What is the target? It is a DUF2835 domain-containing protein from bacteria, and the sequence shown may be only one domain of it.

Target sequence: MEMRQIIVDIYISADEYLNVYRGSAKSVSAVSRDGLRVQFPASILQRFVTREGIRGSFVITFDDANKFQSIEQLA

Where does the binder sit? It covers a patch made mostly of strands, with Asp9, Tyr11, Ile12, the run from Ser27 to Ser32, Gly35 and Arg37. Glu16 and Tyr21 join from helices, and Arg33 and Asp34 from a loop. The patch is mixed: acidic at Asp9 and Glu16, basic at Arg33 and Arg37, greasy around Val31.

What is the starting template? It is a nanobody, numbered here sequentially along its chain.

Starting binder sequence: QVQLQESGGGLVQAGGSLRLSCAASGSTVSNKPVTWYRQAPGKQREWVATMNTNGGLTYASSVEGRFTLSRDNAKNTVYLQMNSLKPEDTAVYYCNLVRGGREYWGQGTQVTVSS

Folding the sequences together gives this model.
Amino acid sequence: MEMRQIIVDIYISADEYLNVYRGSAKSVSAVSRDGLRVQFPASILQRFVTREGIRGSFVITFDDANKFQSIEQLA
Amino acid sequence: QVQLQESGGGLVQAGGSLRLSCAASGSTVSNKPVTWYRQAPGKQREWVATMNTNGGLTYASSVEGRFTLSRDNAKNTVYLQMNSLKPEDTAVYYCNLVRGGREYWGQGTQVTVSS
């Protein structure tokens, strides 16, 4: 069983998060450092929200059926 | 409203050079991923190069060593310098910016490399 990991860089301002994503079923679009385009539920990012919104580099793990497994912040 | 405008495409002989520009309005190009893709007729769109949020640069293996990304923050523009062009580089080149969890695309600029 092979898991796939990608690194995405996310920049969502505090205002954008509050107005668009908080409490919604909306998905976030991101692009990995090697151009892979991904979408995932905004709720996955909730624990990373700060006063400045969501800013950083994240490792996303998918299984071989492209099912989301985990997300962790690198920086 | 975020808008991207690609420019700088054209017809060039193999071995030549072009510089593409991706000028943005409604968003800065800094601190956000900006990515070039290209699509030749009848083919799937392929990744070319990315400037990540930290300013780090990554390139597809087919273009590494020949293509160079740069950014001019005062002009709010990302550039793709394309050297040693080959006929297989012929494609429409698209700029992509990701901001606020959303993708924005330009209309594309045609690059044609003749042998």
């Amino acid at each position: 069983m092979e898991m796939r990991q990608i690194i995405v860089d996310i920049y969502i301002s505090a205002d954008e998060y509050l107005n668009v994503y908080r409490g919604s079923a909306k998905s976030v679009s991101a692009v990995s450092r090697d151009g892979l385009r991904v979408q995932f539920p905004a709720s996955i990012l909730q624990r990373f929200v700060t006063r400045e919104g969501i800013r950083g580099s994240f490792v996303i793990t998918f299984d071989d059926a492209n099912k989301f497994q985990s997300i962790e912040q690198l920086a | 409203q975020v808008q991207l405008q690609e420019s700088g495409g054209g017809l060039v002989q193999a071995g030549g050079s072009l510089r593409l520009s991706c000028a943005a309005s409604g968003s800065t190009v800094s601190n956000k991923p900006v990515t070039w893709y290209r699509q030749a007729p009848g083919k799937q769109r392929e990744w070319v190069a990315t400037m990540n949020t930290n300013g780090g640069l990554t390139y597809a293996s087919s273009v590494e060593g020949r293509f160079t990304l740069s950014r001019d923050n005062a002009k709010n523009t990302v550039y793709l310098q394309m050297n040693s062009l080959k006929p297989e580089d012929t494609a429409v080149y698209y700029c992509n910016l990701v901001r606020g969890g959303r993708e924005y695309w330009g209309q594309g600029t045609q690059v044609t490399v003749s042998s």

How does it hold on? In CDR1, Lys32 lies against the target's Tyr11 and Pro33 against Asp9. In CDR2, Thr53 hydrogen-bonds to Asp9, while Thr50 and Thr58 meet Arg33. In CDR3, Val98 rests on Val31, Arg99 pairs with Glu16, Gly100 and Gly101 bond through their backbones to Tyr11 and Ser29, and Glu103 pairs with Arg37. Framework residues Tyr37, Trp47 and Trp105 add contacts around Asp34, Gly35 and Arg37.

How firm is all this? Every structure and every verdict on binding here is computed; nothing has been measured.

### p.Glu103Asp

What happens when the acid at CDR3 position 103 is shortened but keeps its charge? The mutation is predicted to be strongly harmful, and the template stays as it is. Glu103 forms a salt bridge with the target's Arg37 and lies against it. Asp103 keeps both contacts and adds a hydrogen bond to Ser29, so the contacts don't explain the loss. The shorter side chain may simply suit the site less well.

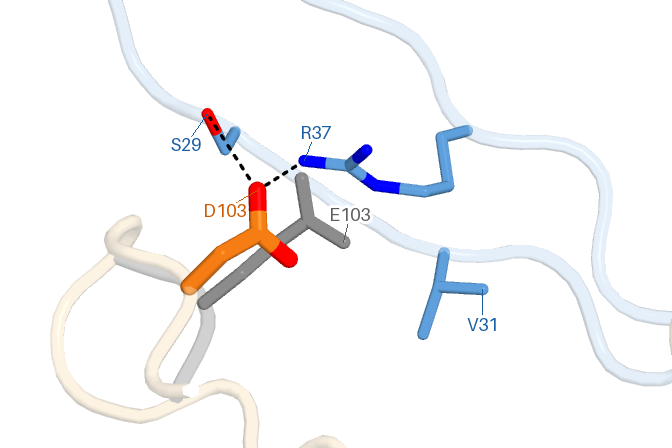
Close-up of p.Glu103Asp with the target's Ser29, Val31 and Arg37; the old side chain is gray, the new one orange and the target blue. Here and below, any dashes link polar atoms that lie close in one sampled model; the discussion ignores those that don't recur across predictions.

### p.Asn52Leu

Can a greasy side chain replace the polar one at CDR2 position 52? This mutant is expected to hurt binding badly, so the template is unchanged. Asn52 only grazes the target's Asp9 and Arg33. Leu52 has just a slight touch on Arg33, and the neighboring Thr50 loses its contact with that same residue. A likely reason is that leucine offers no polar group to a charged, polar surface.

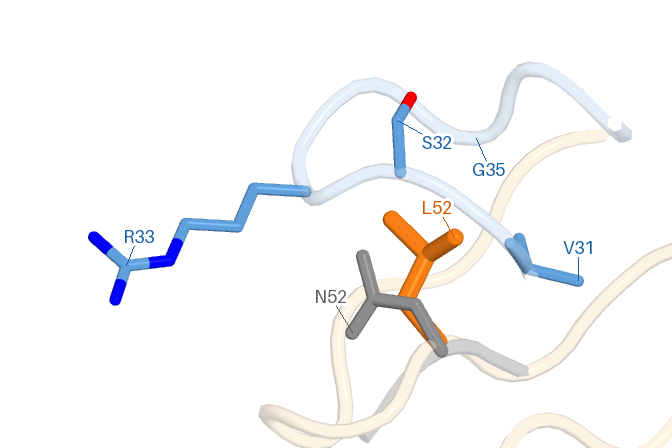
Close-up of p.Asn52Leu, with the old binder laid onto the new pose and the target's Val31, Ser32, Arg33 and Gly35 drawn.

### p.Thr53Ser

Does the hydroxyl at CDR2 position 53 need threonine's extra methyl group? Trimming it is predicted to be helpful, and the mutant becomes the new template. Thr53 hydrogen-bonds to the target's Asp9 and rests against it, and Ser53 does both as well. Nearby, Asn52 now lies against Arg33. Perhaps the smaller side chain lets the loop settle more closely while keeping its polar group.

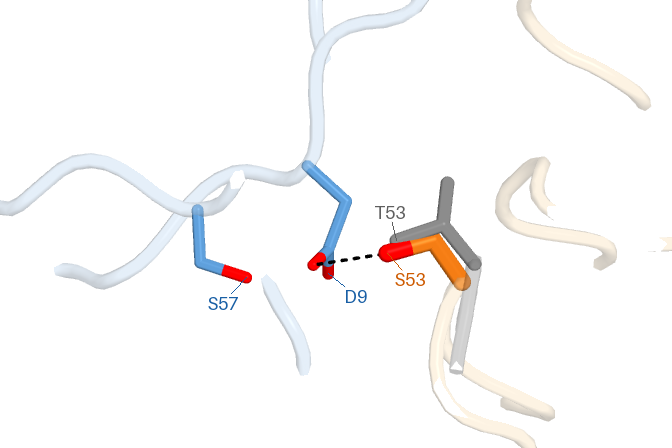
Close-up of p.Thr53Ser with the target's Asp9 and Ser57.

### p.Thr35Arg

Is there space for a long, charged side chain at CDR1 position 35? The mutation is predicted to be very harmful, and the template keeps Thr35. That threonine makes only slight contact with the target's Val31. With Arg35 the prediction no longer settles on a trustworthy placement, so there are no new contacts to read. Arginine's bulk and charge probably fit poorly beside a greasy valine.

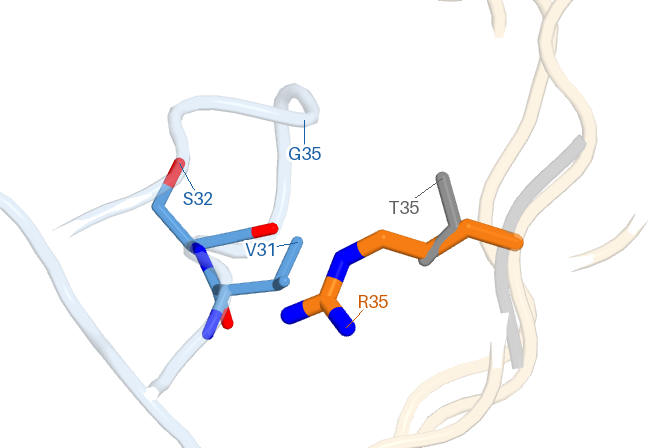
Close-up of p.Thr35Arg, with the mutant laid onto the earlier design's pose and the target's Val31, Ser32 and Gly35 drawn.

### p.Gly101Pro

What if the glycine at CDR3 position 101 becomes a rigid proline? Binding is expected to suffer severely, and the mutation is not kept. Gly101 forms a backbone-to-backbone hydrogen bond with the target's Ser29. For Pro101 no reliable pose emerges, so the fate of that bond can't be read. A plausible cause is the added ring, which brings bulk to a spot where glycine has no side chain at all.

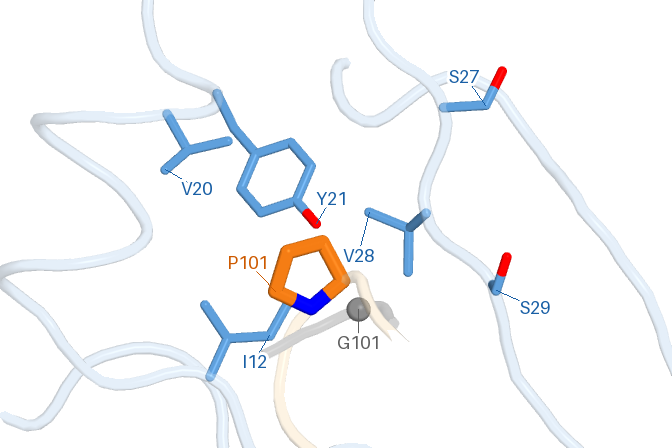
Close-up of p.Gly101Pro, with the mutant laid onto the earlier design's pose and the target's Ile12, Val20, Tyr21, Ser27, Val28 and Ser29 drawn.

### p.Thr50Val

How much does the hydroxyl at CDR2 position 50 matter? Valine has nearly threonine's shape without that group, and the swap is predicted to be strongly harmful; the template holds. Thr50 hydrogen-bonds to the backbone of the target's Arg33 and lies against its side. Val50 keeps the second contact but loses the bond, while Tyr37 gives up its packing on Gly35. The missing hydrogen bond is the likeliest reason.

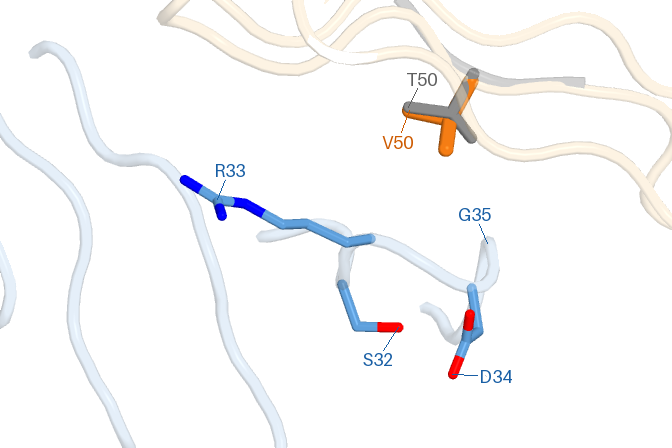
Close-up of p.Thr50Val with the target's Ser32, Arg33, Asp34 and Gly35.

### p.Val98Arg

Could CDR3 position 98 carry a positive charge? The mutant is expected to do far worse than the template, which therefore keeps Val98. Here one valine meets another, since Val98 rests on the target's Val31. Arg98 leaves the complex without a dependable predicted pose. The probable problem is a large charged group in place of a small greasy one.

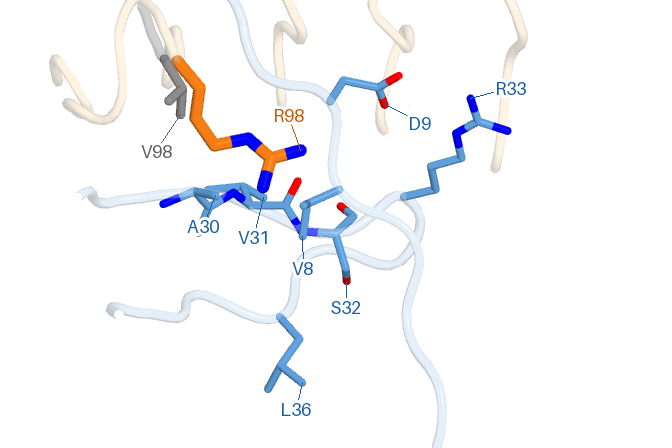
Close-up of p.Val98Arg, with the mutant laid onto the earlier design's pose and the target's Val8, Asp9, Ala30, Val31, Ser32, Arg33 and Leu36 drawn.

### p.Asn96Leu

And if CDR3 position 96 turns from polar to greasy? This mutation is predicted to be helpful, and the template now carries Leu96 alongside Ser53. Asn96 does little more than brush the target's Val31. Leu96 lies against Arg37 instead, and Pro33 gains a contact with Val31, although Glu103 loses its packing on Arg37. Leucine probably covers the carbon-rich part of the arginine side chain better than asparagine does.

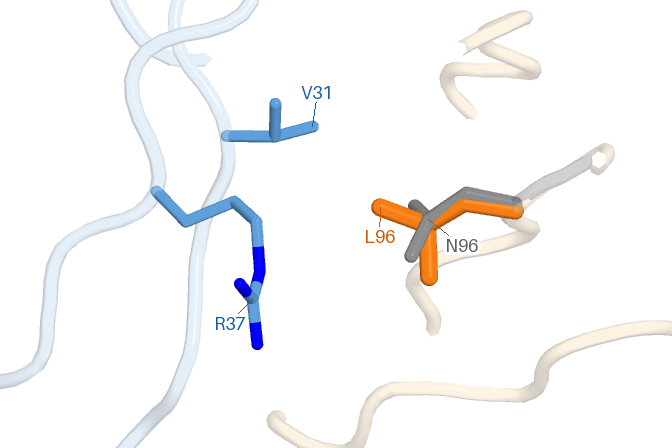
Close-up of p.Asn96Leu with the target's Val31 and Arg37.

### p.Pro33Arg

Might an arginine at CDR1 position 33 find a partner in the nearby acid? The mutation is predicted to be very harmful, and the template is retained. Pro33 touches the target's Asp9 and Val31. Arg33 of the binder reaches neither, grazing Val20 as the whole pose shifts. Contacts from Asn31 to Tyr11, from Ser53 to Asp9 and from Gly100 to Tyr21 go too. The long side chain is likely too big for this compact spot.

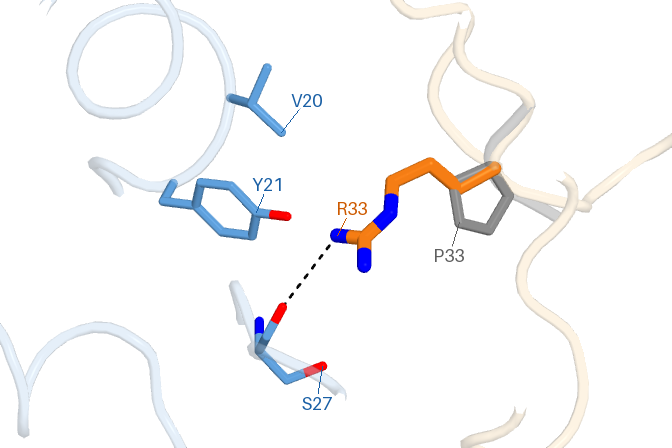
Close-up of p.Pro33Arg, with the old binder laid onto the new pose and the target's Val20, Tyr21 and Ser27 drawn.

### p.Asn31Gln

Does a slightly longer amide change anything at CDR1 position 31? It is predicted to be harmless, about level with the template, which stays in place. Asn31 lies against the target's Tyr11, and Gln31 does the same. The chemistry is unchanged and only the length differs, which probably explains the even result.

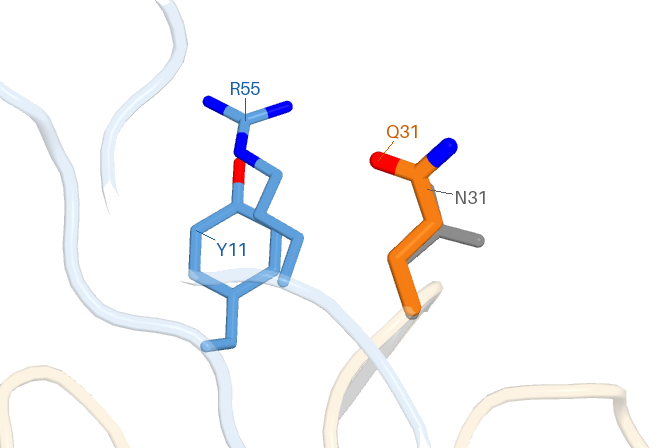
Close-up of p.Asn31Gln with the target's Tyr11 and Arg55.

### p.Asn52Lys

Would a positive charge serve better at CDR2 position 52? It is expected to hurt a great deal, and Asn52 remains in the template. Both Asn52 and Lys52 lie against the target's Arg33, and the mutant even gains a backbone hydrogen bond from Ser53 to Asp9. The likely cost is electrical: lysine and arginine are both positive and repel each other.

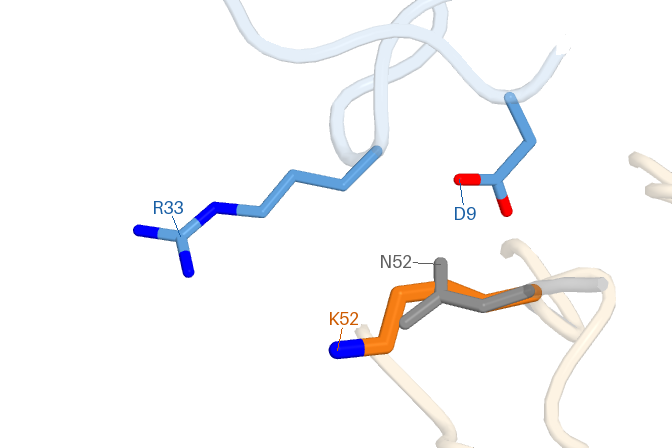
Close-up of p.Asn52Lys with the target's Asp9 and Arg33.

### p.Pro33Val

Can a small, greasy, more flexible residue stand in for the proline at CDR1 position 33? The mutant is predicted to be far more harmful than its modest size change suggests, and the template is not altered. Val33 stays against the target's Asp9 but leaves Val31. Thr50 and Ser53 lose their hydrogen bonds to Arg33 and Asp9, and Asn52 its packing on Arg33, while Glu103 gains contact with Ser29. Proline's rigidity may help hold the loop in shape.

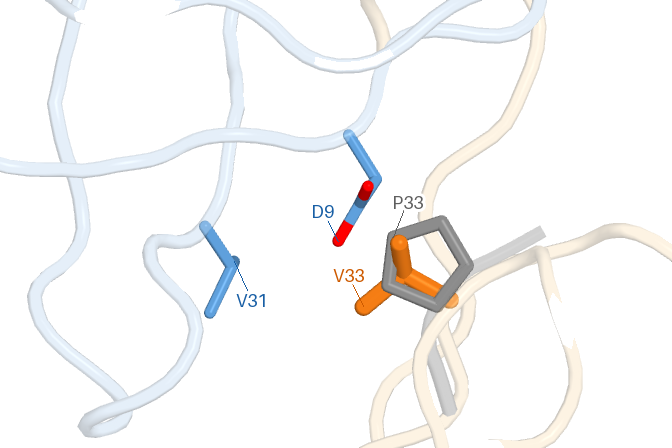
Close-up of p.Pro33Val with the target's Asp9 and Val31.

### p.Pro33Leu

What about a larger greasy side chain at the same position? Here too the mutation is predicted to be strongly harmful, leaving the template with Pro33. Leu33 keeps the contact with the target's Val31 but gives up Asp9. Lys32 leaves Tyr11, and Thr50 loses both its contacts with Arg33; Glu103 picks up Ser29. Leucine, like valine, lacks proline's stiff ring, so greasiness alone does not seem to be enough.

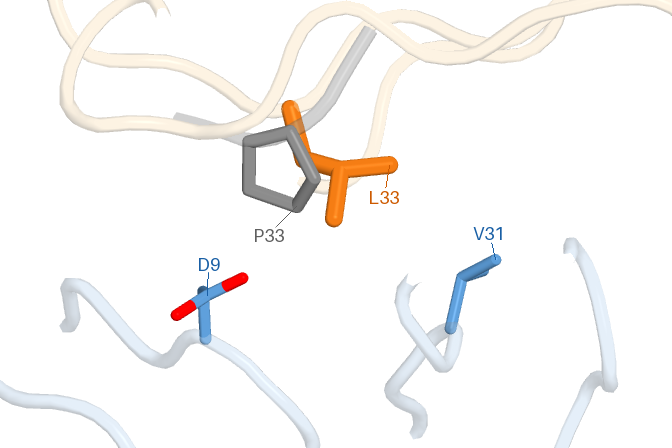
Close-up of p.Pro33Leu with the target's Asp9 and Val31.

### p.Asn54Asp

Does a negative charge at CDR2 position 54 profit from the nearby arginine? The mutation is predicted to be harmless, no better or worse than the template, and it is not carried forward. Asn54 and Asp54 alike make only slight contact with the target's Arg33, though Ser53 gains a backbone hydrogen bond to Asp9. The charge is probably too loosely engaged to count for much.

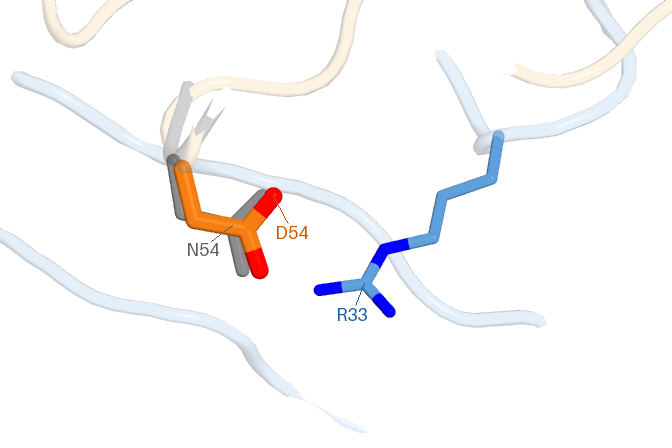
Close-up of p.Asn54Asp with the target's Arg33.

### p.Gly100His

Can CDR3 position 100 hold a full aromatic side chain? The change is predicted to be harmless, and the template keeps its glycine. Gly100 bonds through its backbone to the target's Tyr11 and Tyr21. His100 keeps the Tyr21 bond, hydrogen-bonds to the backbone of Tyr11 and Ser13, and touches Ile12 and Glu16; Arg102 also pairs with Glu16. In exchange, Asn31 and Lys32 leave Tyr11, and Pro33 leaves Asp9. Gains and losses seem to cancel.

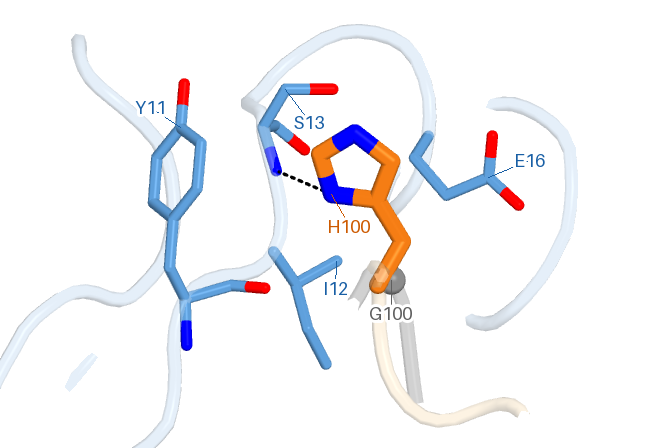
Close-up of p.Gly100His with the target's Tyr11, Ile12, Ser13 and Glu16.

### p.Gly101Ser

Is even a small side chain tolerated at CDR3 position 101? The mutant is expected to be much worse, so the template stands. Ser101 still has a backbone hydrogen bond to the target's Ser29, and Val98 and Gly100 gain contacts there. But Pro33 loses both Asp9 and Val31, and Tyr37 loses Gly35. As with proline, the likely trouble is a side chain where glycine has none.

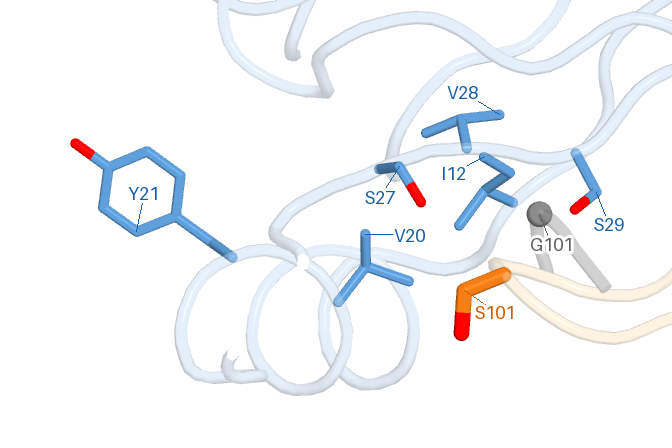
Close-up of p.Gly101Ser with the target's Ile12, Val20, Tyr21, Ser27, Val28 and Ser29.

### The best design

Which design comes out ahead? It is the template carrying p.Thr53Ser and p.Asn96Leu, predicted to bind better than the start.

Final binder sequence: QVQLQESGGGLVQAGGSLRLSCAASGSTVSNKPVTWYRQAPGKQREWVATMNSNGGLTYASSVEGRFTLSRDNAKNTVYLQMNSLKPEDTAVYYCLLVRGGREYWGQGTQVTVSS

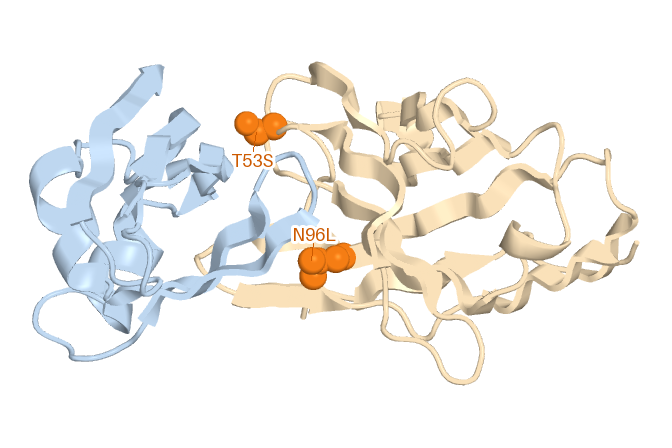
The whole final complex, with the target pale blue, the binder pale orange and the side chains that differ from the start shown as orange spheres.

### What this target wants

Which positions carry the interface, and what do they need? The predictions favor a compact, rigid proline at position 33, against the target's Asp9 and Val31; arginine, valine and leucine all fare badly there. Around Arg33, they favor a hydroxyl at position 50 and a neutral polar asparagine at 52. A small hydroxyl residue suits position 53, facing Asp9.

In CDR3, they favor leucine at 96 and glutamate at 103, both meeting Arg37, although the contacts leave the preference for glutamate over aspartate unexplained. Valine suits position 98, against Val31, and glycine suits 101, beside Ser29.

Where is there freedom? Positions 31, 54 and 100 each accept the one change tried, with no predicted gain.

What is best avoided? Arginine at 35 or 98, lysine or leucine at 52, and any side chain at 101, as far as proline and serine can show. Keeping a contact is no guarantee either: several mutants hold on to theirs and are still predicted to bind far worse.